User: The target is a polymerase nucleotidyl transferase domain-containing protein from Alphaproteobacteria: MDRNTAIDRLKAHEAQLRAMGVVSLSLFGSTARGEQRPDSDVDVAAKLVDDGRIGLFEVAAIGEAVREALGVAVDMVTEPARKARLQHEIDRDRVCVF

The starting antibody Fv, numbered sequentially along each chain, is: VH: QVQLVQSGAEVKKPGASVKVSCKASGYISTYLSRNWVRQAPRQGLEWMGMIIPNIGTARYAQKFKDRVTMTRDTSTSTVYMELSSLRSEDTAVYYCARVVSIDEGGGDNDYWGQGTLVTVSS VL: DIVMTQTPLSLSVTPGQPASISCRSSESVVRFFDDTYLYWYLHKPGQPPQLLIYLVSNRYSGVPDRFSGSGSGTDFTLKISRVEAEDVGVYYCMQQNYKSLTFGGGTKVEIK

Predicted complex (target, then binder):
């Protein structure tokens, strides 16, 4: 999926995602760099309210909403990432959606 | 301090439905899930499902999916669990709960209602 | 559907003695950011369940340090270093994944 298409679709769902506890949403990885293949997952980083008070059901619901908005396979990460290497990759590639 | 306050005990006949309410009496974010858990006499704890009040998304345990409906009213900070086609084995104490999040910091993040006894008898 | 199996079904413990409760899952308990979503609850008669241990080994607020949890993958243990009268009740392990919560069958702890 093209980067600008991903941004447009996710931006169209900003109000829904904020209502689910998303504070900010970013692309990273190959889609953010413009290097995606047709079958590539879209890598998404989400910063959530309450500094991680959100549990796995809430993360799952957010992930489903993101997948539905994009209509393709999604890898979603919550920020801050616990692994420093992953957070570095997010920060390096970051394309802010909202 | 958050409290989850449930509706009172109910007595039902087989084949009827029951709807149990659970109201938050303090602040709890509507984007956080509420769970329903029951315990039948001499039985263990059994998860029935959850709802995320803000968006109304619900997920049900496979055992109950055809008979349970979970709903919410965000204006009153209340969630509901309705169990239909009641049988004698549905006699149980029904709890609503906010199960702890991944956040270690804030102290009391695990909240349980007082329980609602539902008795199903002919 | 993940199944959580506890052993033993019951324990009768002399006050001051240790207790150990095993929990085994039919598949690996989900991990998220290197945390394993495995929990221990104590359920006393007439009260709602009380959280003891979250994420395998972390004691919940107000839980005495005589309680400890350990394990990984499919095999988890709750230990009570010195059982006291207030520890009587039924202990449950519980897993959370993206779809469901699942409780173990319970372990009744009594003082004898």
């Amino acid at each position: 999926m093209d980067r600008n298409t991903a941004i447009d679709r996710l931006k169209a769902h900003e109000a829904q995602l904020r209502a689910m506890g998303v504070v900010s949403l970013s692309l990273f990885g190959s889609t953010a760099r413009g290097e995606q293949r047709p079958d590539s997952d879209v890598d998404v980083a989400a910063k959530l309210v309450d500094d991680g008070r959100i549990g796995l059901f809430e993360v799952a619901a957010i992930g489903e909403a993101v997948r539905e908005a994009l209509g393709v396979a999604v890898d979603m990460v919550t920020e801050p990432a616990r692994k420093a290497r992953l957070q570095h990759e997010i920060d390096r590639d970051r394309v802010c959606v909202f | 301090q958050v409290q989850l306050v449930q509706s009172g005990a109910e007595v039902k006949k087989p084949g009827a439905s029951v709807k149990v309410s659970c109201k938050a009496s303090g602040y709890i974010s509507t984007y956080l899930s509420r769970n329903w858990v029951r315990q039948a006499p001499r039985q263990g704890l059994e998860w029935m499902g959850m709802i995320i009040p803000n968006i109304g998304t619900a997920r049900y345990a496979q055992k109950f999916k055809d008979r349970v409906t979970m709903t919410r009213d965000t204006s009153t900070s209340t969630v509901y669990m309705e169990l239909s086609s009641l049988r004698s084995e549905d006699t149980a104490v029904y709890y609503c709960a906010r199960v702890v999040s991944i956040d270690e910091g804030g102290g009391d993040n695990d909240y349980w209602g007082q329980g609602t006894l539902v008795t199903v008898s002919s | 559907d993940i199944v959580m199996t506890q052993t033993p079904l019951s324990l009768s413990v002399t006050p001051g003695q240790p207790a150990s409760i095993s929990c085994r899952s039919s598949e690996s308990v989900v991990r998220f950011f290197d945390d394993t979503y495995l929990y221990w609850y104590l359920h006393k008669p007439g009260q709602p369940p009380q959280l003891l241990i979250y994420l395998v080994s972390n004691r919940y607020s107000g839980v005495p340090d005589r309680f400890s949890g350990s394990g990984s993958g499919t095999d988890f243990t709750l230990k009570i270093s010195r059982v006291e009268a207030e520890d009587v009740g039924v202990y449950y392990c519980m897993q959370q994944n993206y779809k469901s919560l699942t409780f173990g069958g319970g372990t009744k702890v009594e003082i004898k």

Advisor: All structures and binding effects discussed here are computed, not measured.

User: What does H:p.Ser29Val do?

Advisor: Predicted binding is essentially unchanged, so the starting design remains the running best. H:Ser29, in CDR-H1, has no consistent partner, and valine only grazes target Asp51.

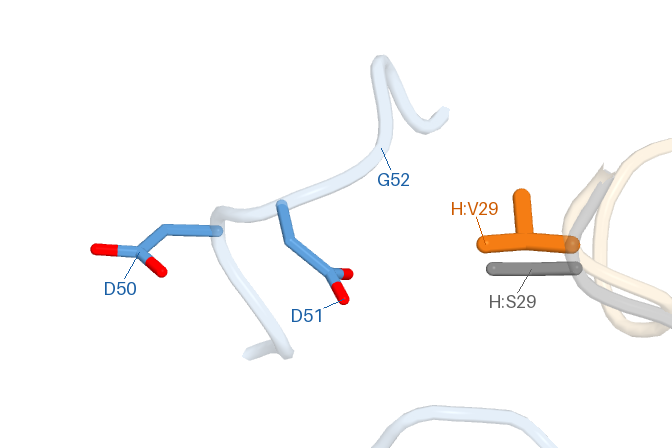
H:p.Ser29Val near target Asp50, Asp51 and Gly52, with the old side chain gray, the new one orange and target residues blue. Each close-up shows one of several predicted models, with close polar atoms joined by dashes; the text follows the consensus of the predictions, so the two can differ.

User: What about L:p.Phe33Asn/L:p.Gln96Asn/L:p.Tyr98Phe?

Advisor: This candidate comes out far behind in the prediction and is dropped. Originally, L:Phe33 in CDR-L1 rests against target Val77, Ala81 and Arg82. In CDR-L3, L:Gln96 and L:Tyr98 meet target Leu56, with the tyrosine also reaching Ala60. The candidate cannot be placed reliably on the target, and no single mutation can be blamed.

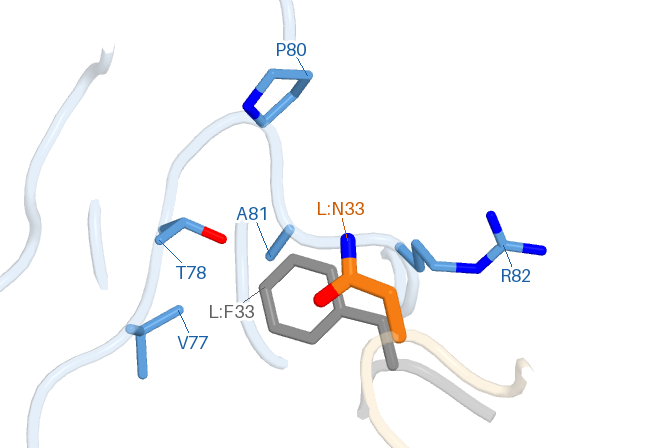
L:p.Phe33Asn overlaid on the earlier pose, near target Val77, Ala81 and Arg82.

User: How does H:p.Tyr31His/H:p.Ser33Gly/H:p.Ser101Ala fare?

Advisor: Predicted binding is reduced, so it is set aside. In CDR-H1, H:His31 keeps tyrosine's contacts with target Val49 and Ile54 but loses Met20 and Gly21. H:Gly33 retains the backbone hydrogen bond to target Glu58, but not serine's side-chain bond or its contact with Phe57. In CDR-H3, H:Ala101 lacks the hydroxyl that bonded to the target's Arg53 backbone. Any of these losses might contribute.

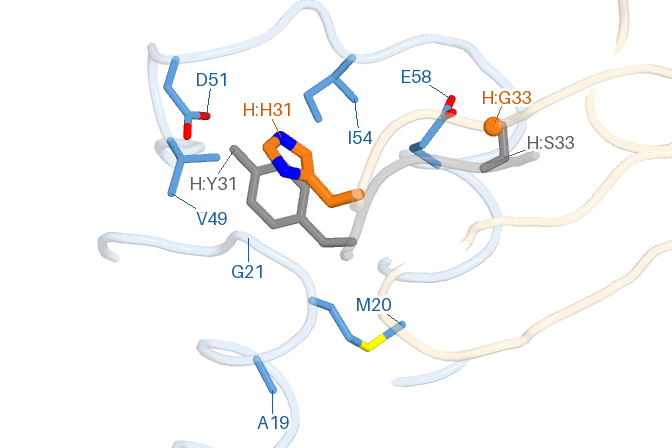
H:p.Tyr31His/H:p.Ser33Gly with target Met20, Val49, Ile54 and Glu58.

User: And H:p.Ser33Tyr/L:p.Phe33Ser?

Advisor: The pair is expected to hurt greatly and is not kept. Tyrosine may be too bulky where H:Ser33 fits against target Phe57 and Glu58, while L:Ser33 removes the ring lying against target Val77, Ala81 and Arg82. Without a dependable model of this complex, both explanations are tentative.

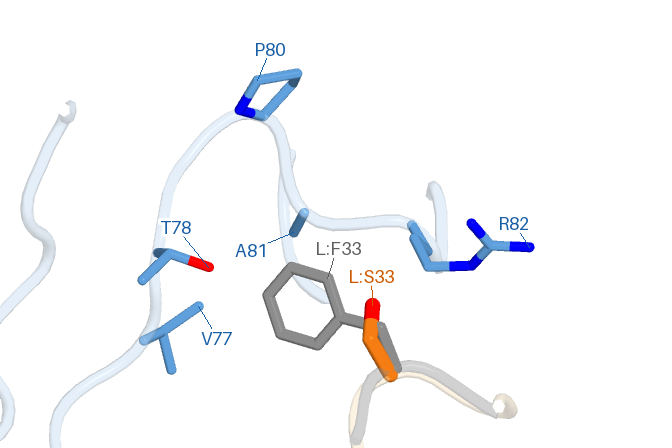
L:p.Phe33Ser overlaid on the earlier pose, near target Val77, Ala81 and Arg82.

User: What happens with L:p.Leu101Ala?

Advisor: It is predicted to be neutral, and the running best stands. L:Leu101 in CDR-L3 presses against target Phe57, which alanine hardly reaches. L:Gln96 picks up contact with that ring, possibly compensating.

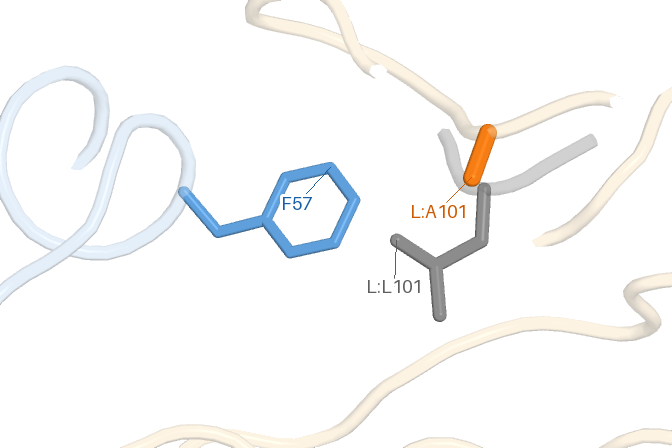
L:p.Leu101Ala beside target Phe57.

User: How about H:p.Ile52Asn/L:p.Lys99Met?

Advisor: Predicted binding is sharply reduced, so neither mutation stays. H:Ile52 in CDR-H2 lies against target Glu58, whereas L:Lys99 in CDR-L3 only brushes target Phe57. Losing isoleucine's nonpolar surface or lysine's charge could matter, but the candidate's placement is too uncertain to tell.

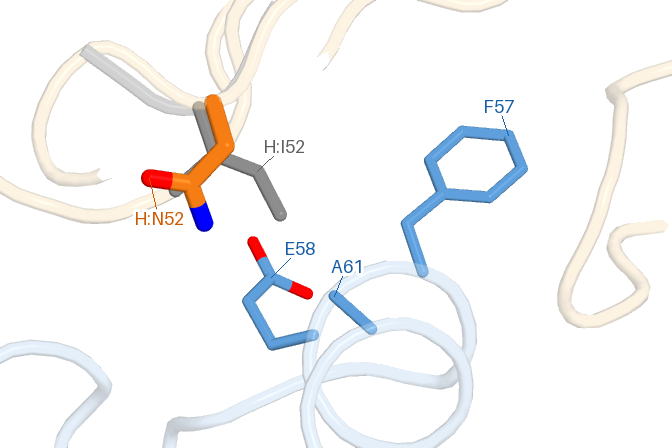
H:p.Ile52Asn overlaid on the earlier pose, near target Phe57, Glu58 and Ala61.

User: What does L:p.Phe33Leu/L:p.Gln96Asn give?

Advisor: It is predicted to be strongly deleterious and is discarded. It shrinks one side chain facing target Val77, Ala81 and Arg82 and another facing target Leu56, and no trustworthy binding arrangement emerges. The second candidate also altered both positions, so their effects remain entangled.

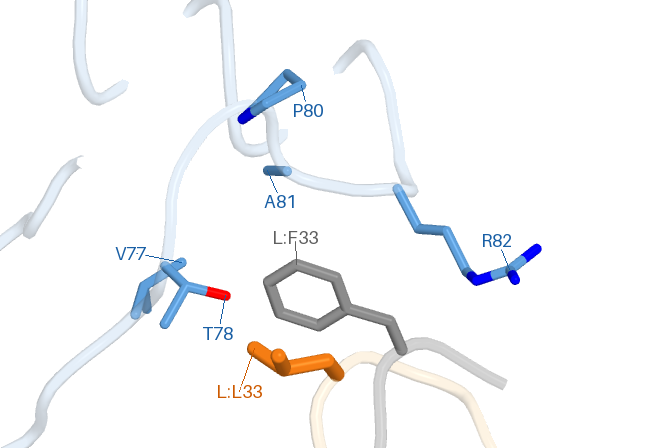
L:p.Phe33Leu near target Val77, Ala81 and Arg82.

User: And L:p.Tyr98Phe alone?

Advisor: It comes out ahead in the prediction and becomes the running best. The ring keeps target Leu56 and Ala60 and adds Val59. This helical patch is nonpolar, so it plausibly suits a ring without a hydroxyl. Nearby, L:Gln96 gains a hydrogen bond to the target's Leu56 backbone, although L:Asp35 loses its salt bridge to target Arg82.

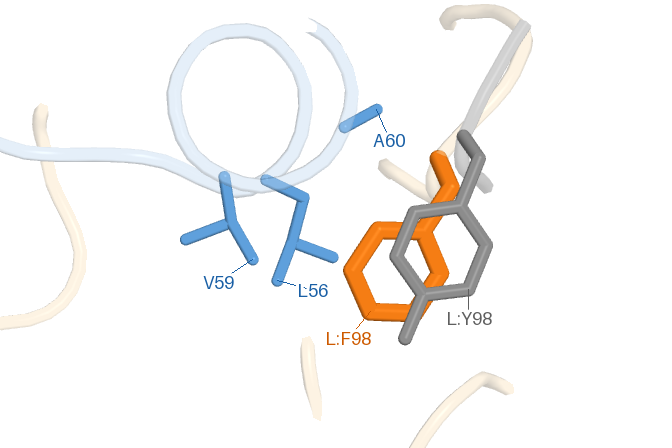
L:p.Tyr98Phe with target Leu56, Val59 and Ala60.

User: What about H:p.Thr57Tyr/L:p.Phe33Leu?

Advisor: Predicted binding is improved, and both mutations join the running best. H:Thr57 in CDR-H2 has no lasting contact, while the longer tyrosine reaches target Ala61. L:Phe33, by now lying along target Thr78, Glu79 and Pro80, gives way to a leucine against Arg82. Wider coverage of the helix may explain the gain, but neither mutation is tested alone.

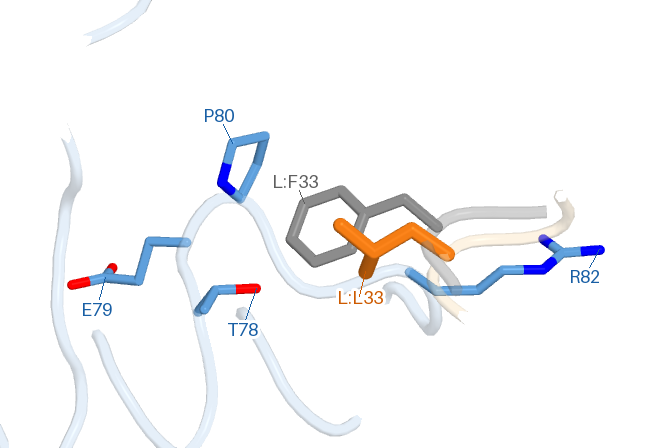
L:p.Phe33Leu with target Thr78, Glu79, Pro80 and Arg82.

User: How does L:p.Leu33Glu/L:p.Phe98Leu compare?

Advisor: It comes out behind in the prediction and is not adopted. L:Glu33 stays against target Arg82, adding a backbone hydrogen bond to it and another hydrogen bond to target Thr78. L:Leu98 holds target Leu56 and Ala60 but loses Val59. Poorer coverage of that nonpolar patch may outweigh the new bonds, though the effects are not separated.

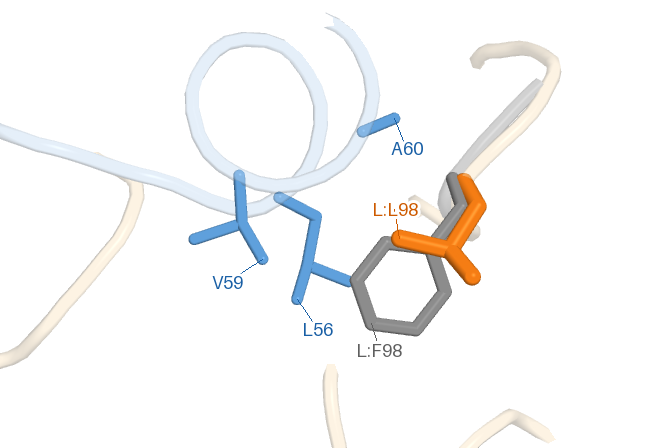
L:p.Phe98Leu with target Leu56, Val59 and Ala60.

User: And L:p.Gln96Asn alone?

Advisor: It is expected to hurt severely, so glutamine stays. L:Gln96 sits against target Leu56, and with asparagine the model finds no convincing fit. The amide is retained on a side chain one methylene shorter, suggesting that reach or geometry matters here. This mutation could also account for both earlier setbacks that included it.

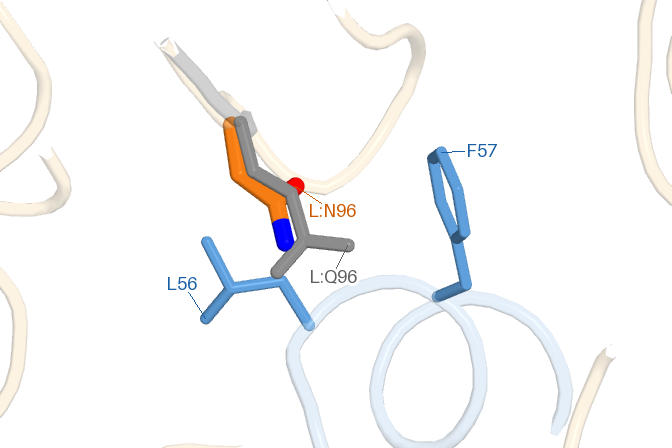
L:p.Gln96Asn overlaid on the earlier pose, beside target Leu56 and Phe57.

User: What does H:p.Tyr31Arg/L:p.Asn97Ser do?

Advisor: Predicted binding is about the same, and the pair is not carried forward. H:Tyr31 touches target Met20 and Ile54 and hydrogen-bonds to Asp51. Arginine keeps Met20, exchanges Ile54 for Val49 and forms a salt bridge with Asp51, perhaps an even trade. In CDR-L3, L:Ser97 only skims target Leu56 and Phe57, as asparagine does.

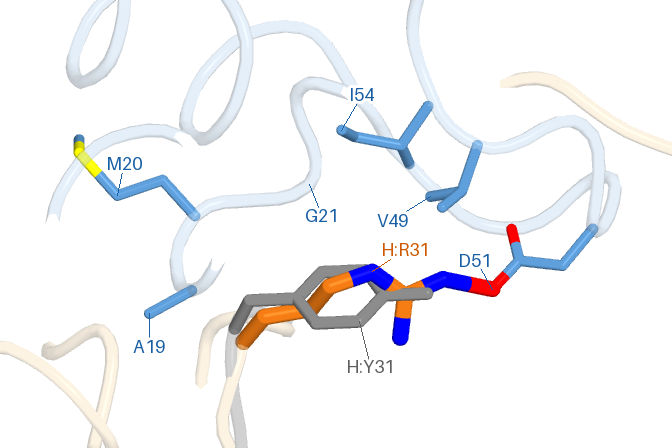
H:p.Tyr31Arg with target Met20, Val49, Asp51 and Ile54.

User: How about H:p.Arg98Trp/H:p.Asn109Phe?

Advisor: This CDR-H3 pair comes out level in the prediction, leaving the running best in place. H:Arg98 forms a salt bridge with target Glu58 and a hydrogen bond to the Arg53 backbone, while tryptophan simply leans on Arg53. H:Phe109 makes less contact with target Arg53 than asparagine does. L:Gln96 gains target Phe57, but the contacts do not clearly explain why the polar losses are tolerated.

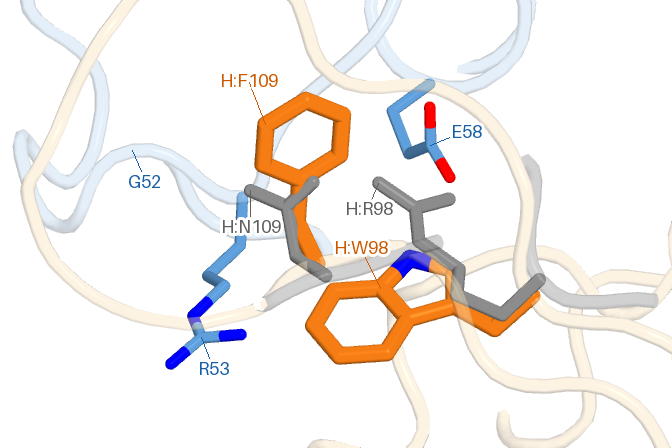
H:p.Arg98Trp/H:p.Asn109Phe near target Gly52, Arg53 and Glu58.

User: What happens with H:p.Asn109Asp/L:p.Asn97Phe/L:p.Lys99Met?

Advisor: The combination is predicted to be highly deleterious and is dropped. Beforehand, H:Asn109 contacts target Arg53, while L:Asn97 and L:Lys99 scarcely reach target Phe57. No reliable complex is available to explain the result. L:p.Lys99Met now appears in two large setbacks, which makes it suspect without isolating it.

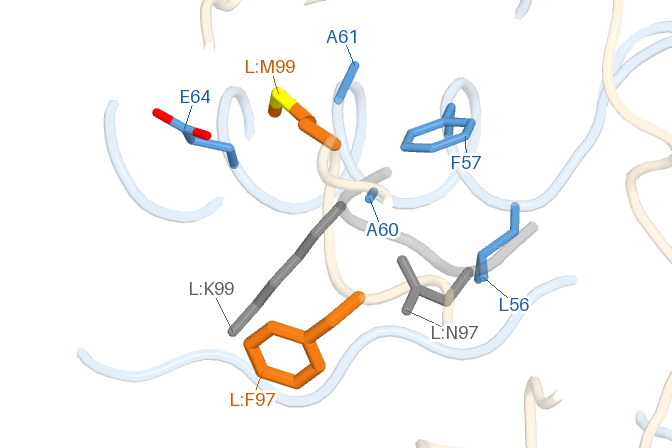
L:p.Asn97Phe/L:p.Lys99Met near target Leu56, Phe57, Ala60 and Glu64.

User: What about H:p.Ile55Val/L:p.Tyr37Phe/L:p.Leu101Ile?

Advisor: Together they are expected to help, and this candidate becomes the running best. H:Val55 in CDR-H2 keeps target Met20 and adds Ala19. L:Phe37 in CDR-L1 still meets target Leu56, now without a hydroxyl, and L:Ile101 still meets target Phe57. Meanwhile, H:Tyr31 gains target Ala19 and Val49 but loses Ile54 and its hydrogen bond to Asp51. These conservative changes may refine the nonpolar fit, though none earns individual credit.

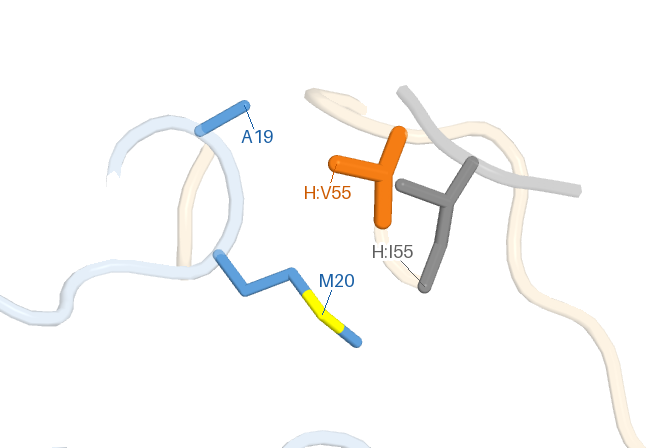
H:p.Ile55Val beside target Ala19 and Met20.

User: How does H:p.Gly105Glu/H:p.Gly106Tyr/L:p.Leu33Glu fare?

Advisor: It is predicted to be beneficial and takes over as the running best. Neither CDR-H3 glycine has a stable partner. H:Glu105 still has none, but H:Tyr106 lies against target Gly52 and Arg53. L:Glu33 exchanges leucine's contacts with target Arg82 for a salt bridge to Arg53 and a hydrogen bond to Thr78. H:Tyr27 and H:Ser29 also gain contact with target Asp51.

Offering target Arg53 both a ring and an opposite charge may drive the gain. The earlier candidate with L:Glu33 lacks that salt bridge, so glutamate's value may depend on the accompanying mutations.

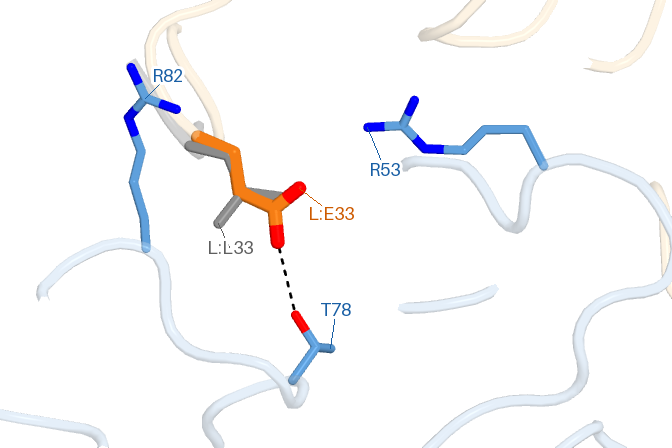
L:p.Leu33Glu with target Arg53, Thr78 and Arg82.

User: Which design is best overall?

Advisor: That last candidate, which comes out far ahead of the start in the prediction. It carries H:p.Ile55Val/H:p.Thr57Tyr/H:p.Gly105Glu/H:p.Gly106Tyr and L:p.Phe33Glu/L:p.Tyr37Phe/L:p.Tyr98Phe/L:p.Leu101Ile.

Its sequence is: VH: QVQLVQSGAEVKKPGASVKVSCKASGYISTYLSRNWVRQAPRQGLEWMGMIIPNVGYARYAQKFKDRVTMTRDTSTSTVYMELSSLRSEDTAVYYCARVVSIDEEYGDNDYWGQGTLVTVSS VL: DIVMTQTPLSLSVTPGQPASISCRSSESVVRFEDDTFLYWYLHKPGQPPQLLIYLVSNRYSGVPDRFSGSGSGTDFTLKISRVEAEDVGVYYCMQQNFKSITFGGGTKVEIK

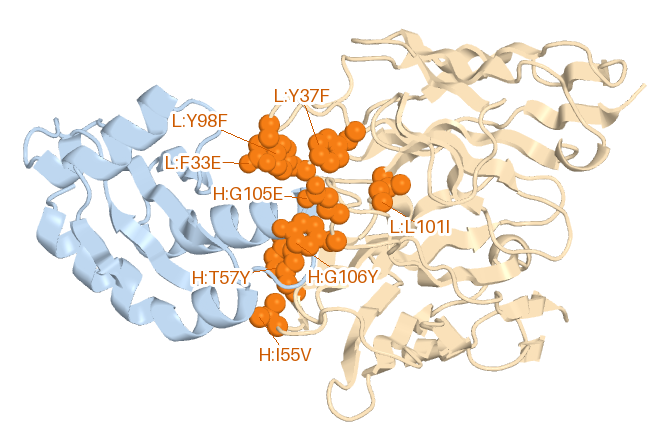
The whole final complex, with the target pale blue, the binder pale orange and side chains differing from the start as orange spheres.

User: What does this target want from a binder?

Advisor: The predictions favor nonpolar coverage of the target helix bearing Leu56, Phe57, Val59 and Ala60. L:Phe32, L:Phe37 and L:Phe98 gather around target Leu56, while H:Trp47, H:Met50 and L:Ile101 meet target Phe57. The clearest preferences, from single mutations, are L:Phe98 over tyrosine and L:Gln96 over asparagine.

Around that core, they favor complementary polar partners: a small hydrogen-bonding H:Ser33 for target Glu58, H:Tyr57 and H:Arg59 for target Glu64, aromatic H:Tyr106 and acidic L:Glu33 for target Arg53, and L:Asp34 for target Arg82. H:Tyr31 and H:Val55 cover target Ala19 and Met20. These choices rest on modelled contacts and combined mutations, so they are less certain.

Above all, the predictions argue against shortening L:Gln96. More tentatively, they disfavor glycine or tyrosine in place of H:Ser33, asparagine for H:Ile52, leucine for L:Phe98 and methionine for L:Lys99.